# Designing a nanobody against phosphopantetheine adenylyltransferase

The target is phosphopantetheine adenylyltransferase from Chloroflexus aurantiacus, an enzyme of coenzyme A biosynthesis.

Target sequence: MRIAIYPGSFDPVTYAHLDIARRATRIFDRVIMAVFDRPQKRLLFSTAERLQLLQAVTADLVNVEATSYEMLTVEFARQVGACAIVRGLRAGSDFEAEFQMAQVNQTIDPNIEVVVLMAGRQFAHISSTAVREMASLGRDPVEFTPPVVVAALREKFAQRG

Starting nanobody sequence: QVQLQESGGGLVQAGGSLRLSCATSTHLLNLAQVAWFRQAPGKEREFVAVLLPKFDRTDYANSVKNRFTISRDNAKNTVYLQMNSLKPEDTAVYYCAANLTYSYYSNPERYKNWGQGTQVTVSS

Residues are numbered sequentially along each chain, not by an antibody scheme. The site on the target includes a helix carrying Glu75, Phe76, Gln79 and Val80, strands carrying Arg30, Ile32 and Glu65 through Tyr69, and loop residues such as Glu70, Met71 and Gly81. The nanobody meets it mainly through two of its binding loops, CDR2 and CDR3, with one residue of CDR1 also taking part.

All structures and outcomes here come from computation, and none has been checked by experiment. Each design alters the best design so far and is compared with it.

## 1. Tyrosine 104 to proline

The nanobody's Tyr104, in CDR3, rests against the target's Met71 and Glu75 and hydrogen bonds to Glu75 and the backbone of Leu72. Changing it to proline is expected to hurt, so tyrosine stays. The variant has no reliably predicted placement on the target. Proline cannot donate a hydrogen bond and restricts the backbone, and either property could explain the loss.

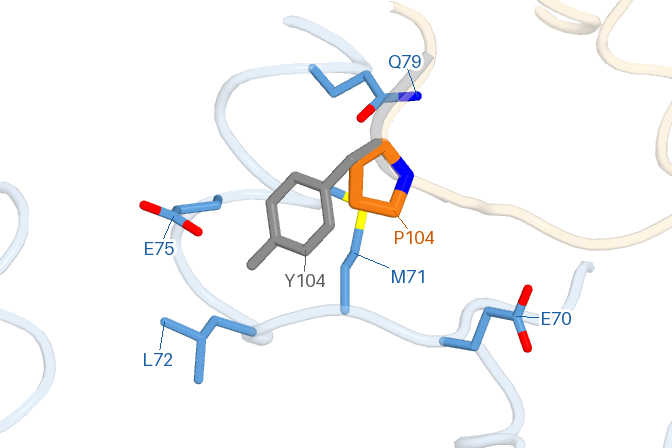
Tyrosine 104 to proline near the target's Met71, Leu72 and Glu75, with the old side chain gray, the new one orange and target residues blue. Dashes in these pictures mark polar contacts in a single prediction; the discussion ignores those that don't recur across predictions.

## 2. Glutamine 33 to histidine

In CDR1, Gln33 hydrogen bonds to Gln79 on the target's helix. With histidine in its place, computed binding goes up, and this becomes the best design so far. His33 only grazes Gln79, and the nanobody's Phe55 loses its contact with the target's Ile32. The contacts therefore do not explain the gain.

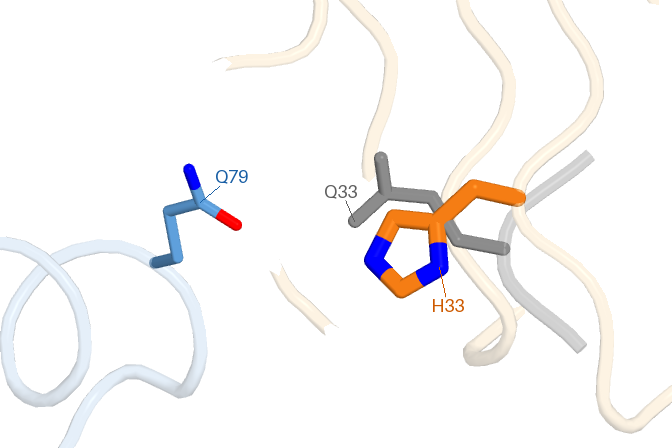
Glutamine 33 to histidine beside the target's Gln79.

## 3. Serine 103 to proline

Ser103 of CDR3 lies against the target's Glu70 and hydrogen bonds to it, while its backbone bonds to Gln79. The mutation to proline is expected to hurt badly and is dropped. No dependable complex emerges. Proline removes both the hydroxyl and the backbone NH, and its ring may not fit where the loop runs so close to the target.

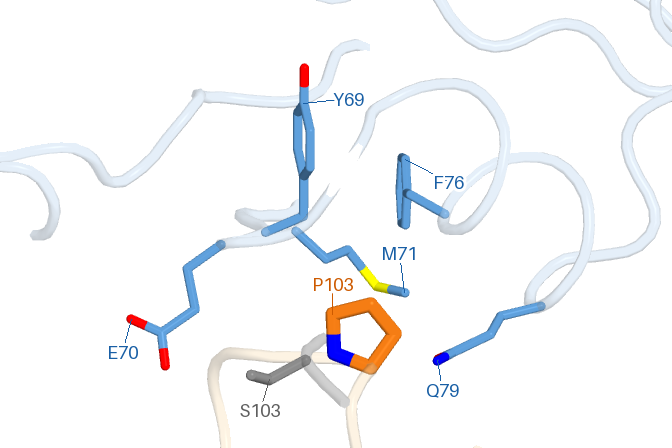
Serine 103 to proline, with the target's Glu70, Phe76 and Gln79.

## 4. Tyrosine 104 to arginine and tyrosine 105 to valine

Two neighbors in CDR3 change together. Tyr104 touches the target's Met71 and hydrogen bonds to Glu75 and the Leu72 backbone, while Tyr105 leans on Gln79. Computed binding goes up sharply, and both mutations are carried forward along with His33.

Arg104 trades the tyrosine's contacts for a salt bridge with Glu75, and Val105 keeps the contact with Gln79 using a smaller side chain. Elsewhere, the nanobody's Lys54 gains a backbone hydrogen bond to the target's Arg30, and Phe55 now touches Ile32 and Val80. The nanobody's Arg110 loses its bond to the Glu70 backbone. Charge pairing and a better seating of CDR2 are plausible reasons for the gain, but neither mutation can be credited alone.

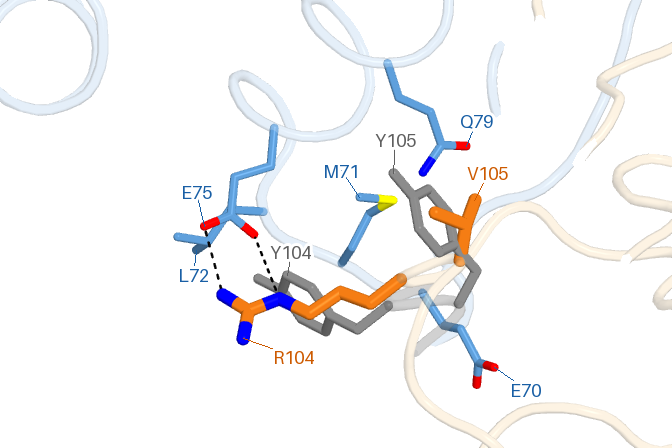
Tyrosine 104 to arginine and tyrosine 105 to valine, with the target's Met71, Leu72, Glu75 and Gln79.

## 5. Arginine 57 to serine and arginine 104 to isoleucine

Arg57, in CDR2, hydrogen bonds to the backbone of the target's Gln79 and lies across Val80 and Gly81. Arg104 pairs with Glu75. When they become serine and isoleucine, computed binding goes down steeply, so both arginines stay. The position of the variant on the target is uncertain. Serine is probably too short to reach the end of the helix, and isoleucine cannot form a salt bridge, though the share of each in the loss is unknown.

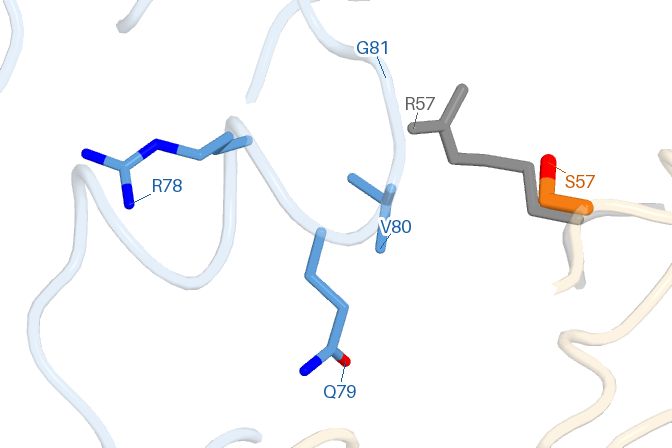
Arginine 57 to serine near the target's Gln79, Val80 and Gly81.

## 6. Histidine 33 to glutamine

The nanobody's His33 makes only a glancing contact with the target's Gln79. Restoring the original glutamine is expected to hurt a great deal and leaves no trustworthy model of the complex. Histidine is retained, having now been preferred both with and without the CDR3 mutations. So light a contact cannot account for this, although histidine might help shape the neighboring loops.

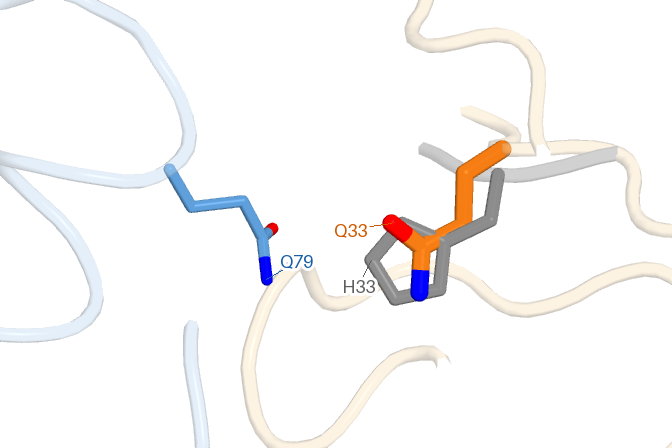
Histidine 33 to glutamine next to the target's Gln79.

## 7. Tyrosine 102 to histidine

Tyr102 of CDR3 nestles among the target's Thr67, Tyr69, Phe76 and Val80, and its backbone hydrogen bonds to the backbones of Ser68 and Glu70. Histidine here sends computed binding far down and is not kept. The variant cannot be placed with confidence. A smaller, more polar ring probably fills this largely hydrophobic space poorly, which could also loosen the backbone pairing.

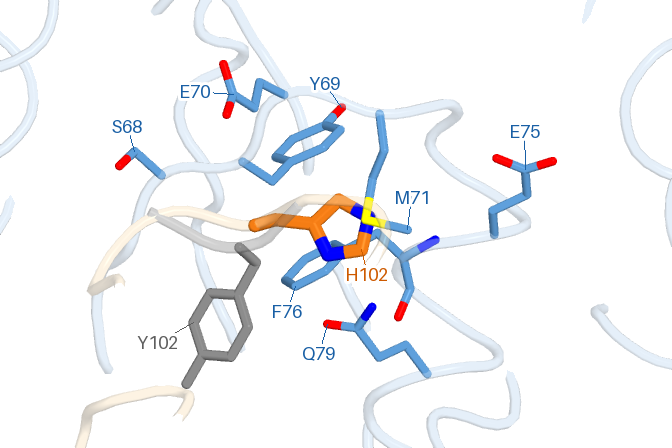
Tyrosine 102 to histidine among the target's Ser68, Tyr69, Glu70 and Phe76.

## 8. Arginine 57 to histidine and serine 103 to glutamine

The nanobody's Arg57 contacts the target's Val80, Gly81 and the Gln79 backbone, while Ser103 touches Glu70 and bonds through its backbone to Gln79. Replacing them with histidine and glutamine is expected to hurt severely, and the pair is discarded. No convincing binding arrangement remains. Histidine lacks arginine's reach and glutamine needs more room than serine, so either could be responsible.

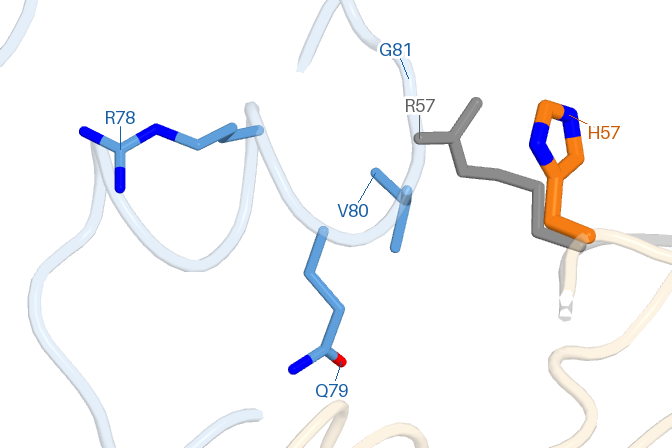
Arginine 57 to histidine beside the target's Gln79, Val80 and Gly81.

## 9. Serine 103 to glutamate

This mutation changes only Ser103, the CDR3 residue between the target's Glu70 and Gln79. With glutamate there, computed binding goes down a long way, so serine remains. The modelled complex is again unreliable. A negative charge beside Glu70 may be repelled, but the designs with neutral proline and glutamine also fare poorly, so limited space is a likelier common cause.

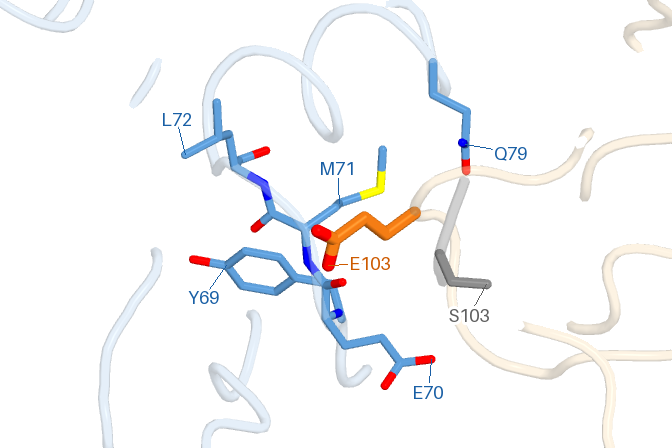
Serine 103 to glutamate, with the target's Glu70, Met71 and Gln79.

## 10. Tyrosine 102 to aspartate and arginine 110 to glutamate

In CDR3, Tyr102 fills the space by the target's Tyr69, Phe76 and Val80, whereas Arg110 now only brushes Glu70. Changing them to aspartate and glutamate is expected to hurt greatly. Neither is carried forward, and the variant finds no well-supported position. Aspartate would put a small charged group among hydrophobic residues, consistent with the histidine result, while Glu110 could repel Glu70. The two effects cannot be separated.

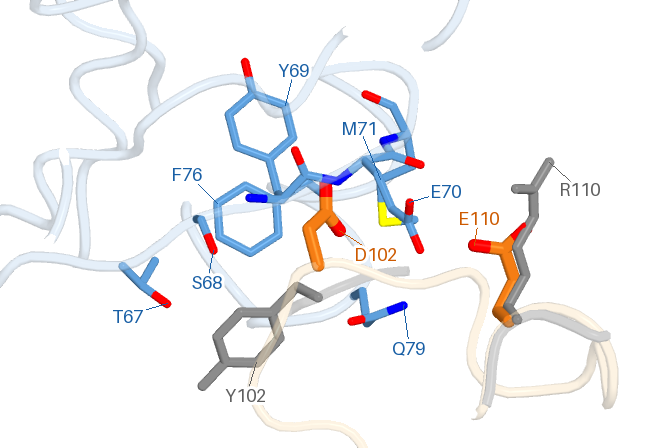
Tyrosine 102 to aspartate and arginine 110 to glutamate, with the target's Thr67, Tyr69, Glu70 and Phe76.

## 11. Lysine 54 to aspartate

Lys54 of CDR2 forms a salt bridge with the target's Glu65 and a backbone hydrogen bond to Arg30. Computed binding goes down markedly with aspartate, and lysine is kept. There is no dependable structure to inspect, but reversing the charge presumably turns attraction to Glu65 into repulsion.

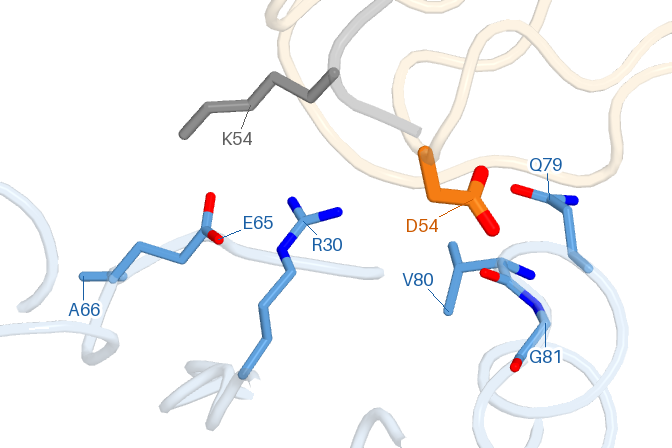
Lysine 54 to aspartate near the target's Arg30, Glu65 and Ala66.

## 12. Threonine 101 to leucine and serine 103 to aspartate

The nanobody's Thr101 hydrogen bonds to the target's Ser68 and lies along Ser68, Tyr69 and Glu70. Ser103 contacts Glu70 and Gln79. Leucine and aspartate at these positions are expected to hurt considerably, so both are set aside. The prediction gives no clear placement. Leucine replaces a hydroxyl with bulk, and aspartate brings extra size and negative charge next to Glu70. Since other changes at 103 are enough for a large loss, this says little about leucine alone.

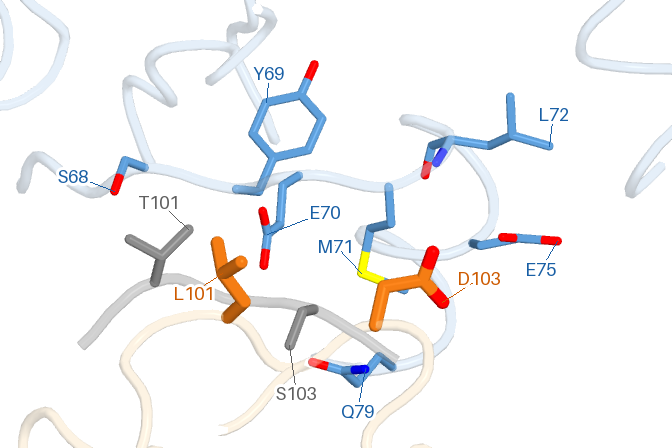
Threonine 101 to leucine and serine 103 to aspartate, with the target's Ser68, Tyr69, Glu70 and Gln79.

## 13. Lysine 54 to serine

The nanobody's Lys54, partner of the target's Glu65 and Arg30, now becomes a small neutral serine. Computed binding goes far down, and the mutation is dropped. This variant also lacks a credible complex. Serine carries no charge to repel Glu65, so losing the long, positive side chain appears to be enough to explain both results at this position.

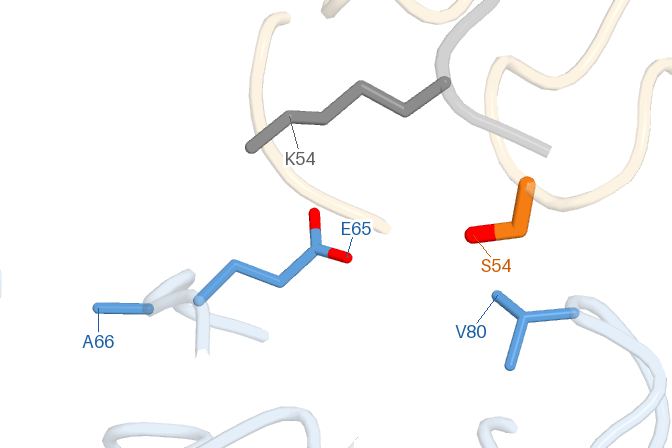
Lysine 54 to serine, with the target's Glu65, Ala66 and Val80.

## 14. Valine 105 to arginine

Val105 in CDR3 sits against the target's Gln79. Arginine at this position is expected to hurt substantially, so valine stays. How the variant would sit is unclear. Both tyrosine and valine pack here, so size alone is a weak explanation, and the spot may instead prefer an uncharged surface.

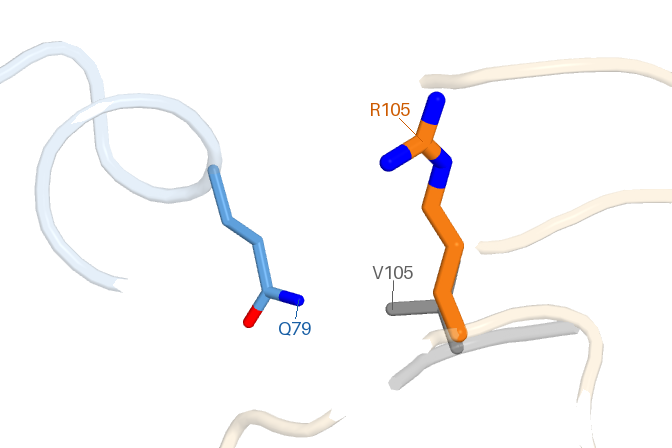
Valine 105 to arginine beside the target's Gln79.

## 15. Lysine 54 to arginine

Lys54 in CDR2 pairs with the target's Glu65 and bonds through its backbone to Arg30. The mutation to arginine is expected to help, and it is kept. Arg54 preserves both interactions and adds a hydrogen bond to the backbone of the target's Ala66. Its guanidinium group probably serves both Glu65 and Ala66 at once, retaining the positive charge that aspartate and serine lack.

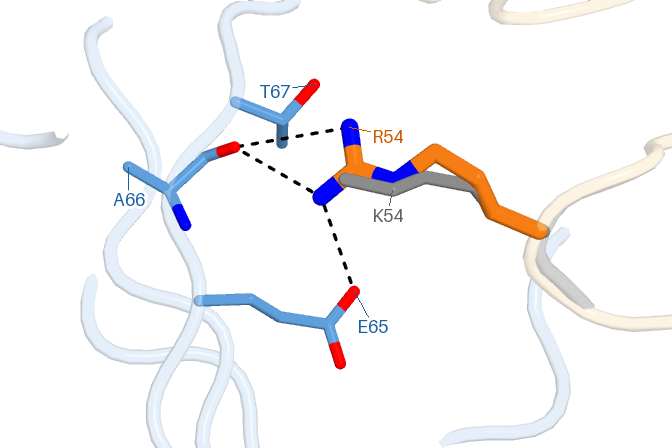
Lysine 54 to arginine, with the target's Glu65, Ala66 and Thr67.

## What the predictions favor

The best design overall is design 15, which differs from the start by His33, Arg54, Arg104 and Val105. Its computed binding is far higher than that of the starting nanobody, and its interface is predicted with confidence.

Final nanobody sequence: QVQLQESGGGLVQAGGSLRLSCATSTHLLNLAHVAWFRQAPGKEREFVAVLLPRFDRTDYANSVKNRFTISRDNAKNTVYLQMNSLKPEDTAVYYCAANLTYSRVSNPERYKNWGQGTQVTVSS

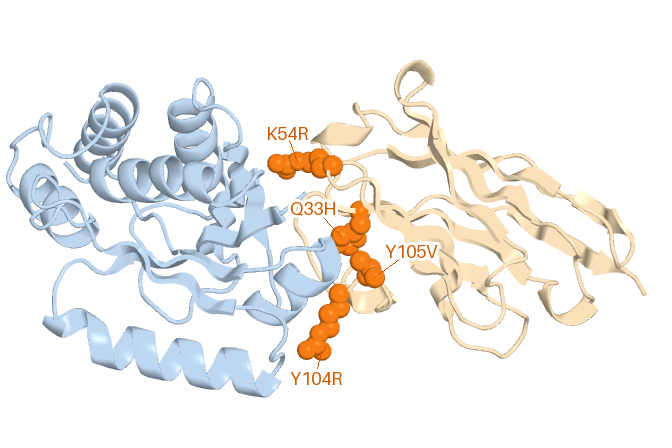
The final complex, with the target pale blue, the nanobody pale orange and the side chains that differ from the start as orange spheres.

At the center of the interface, the predictions favor a large aromatic residue at nanobody position 102, with tyrosine reaching the target's Tyr69, Phe76 and Val80. Small hydroxyl-bearing residues flank it, Thr101 against Ser68 and Ser103 against Glu70, though position 101 is never varied alone.

Around this center, they favor long positive side chains: Arg54 for the target's Glu65, Arg104 for Glu75, and Arg57 at the helix end by Gln79. The evidence is clearest at 54, since the arginines at 57 and 104 are gained or lost only in paired mutations. Nonpolar contacts complete the surface, with Val105 on Gln79 and the unchanged Leu52 and Phe55 around Val80. Histidine is preferred to glutamine at 33 for reasons the contacts do not reveal.

The predictions argue against proline at 103 or 104, larger or acidic residues at 103, smaller polar residues at 102, and loss of the positive charge at 54. Nor does added positive charge suit every position: arginine at 105 is strongly disfavored, and the nanobody's Arg110 ends up near the target's like-charged Arg38. The modelled interface favors positive charge mainly where an acidic group or backbone oxygen is placed to receive it.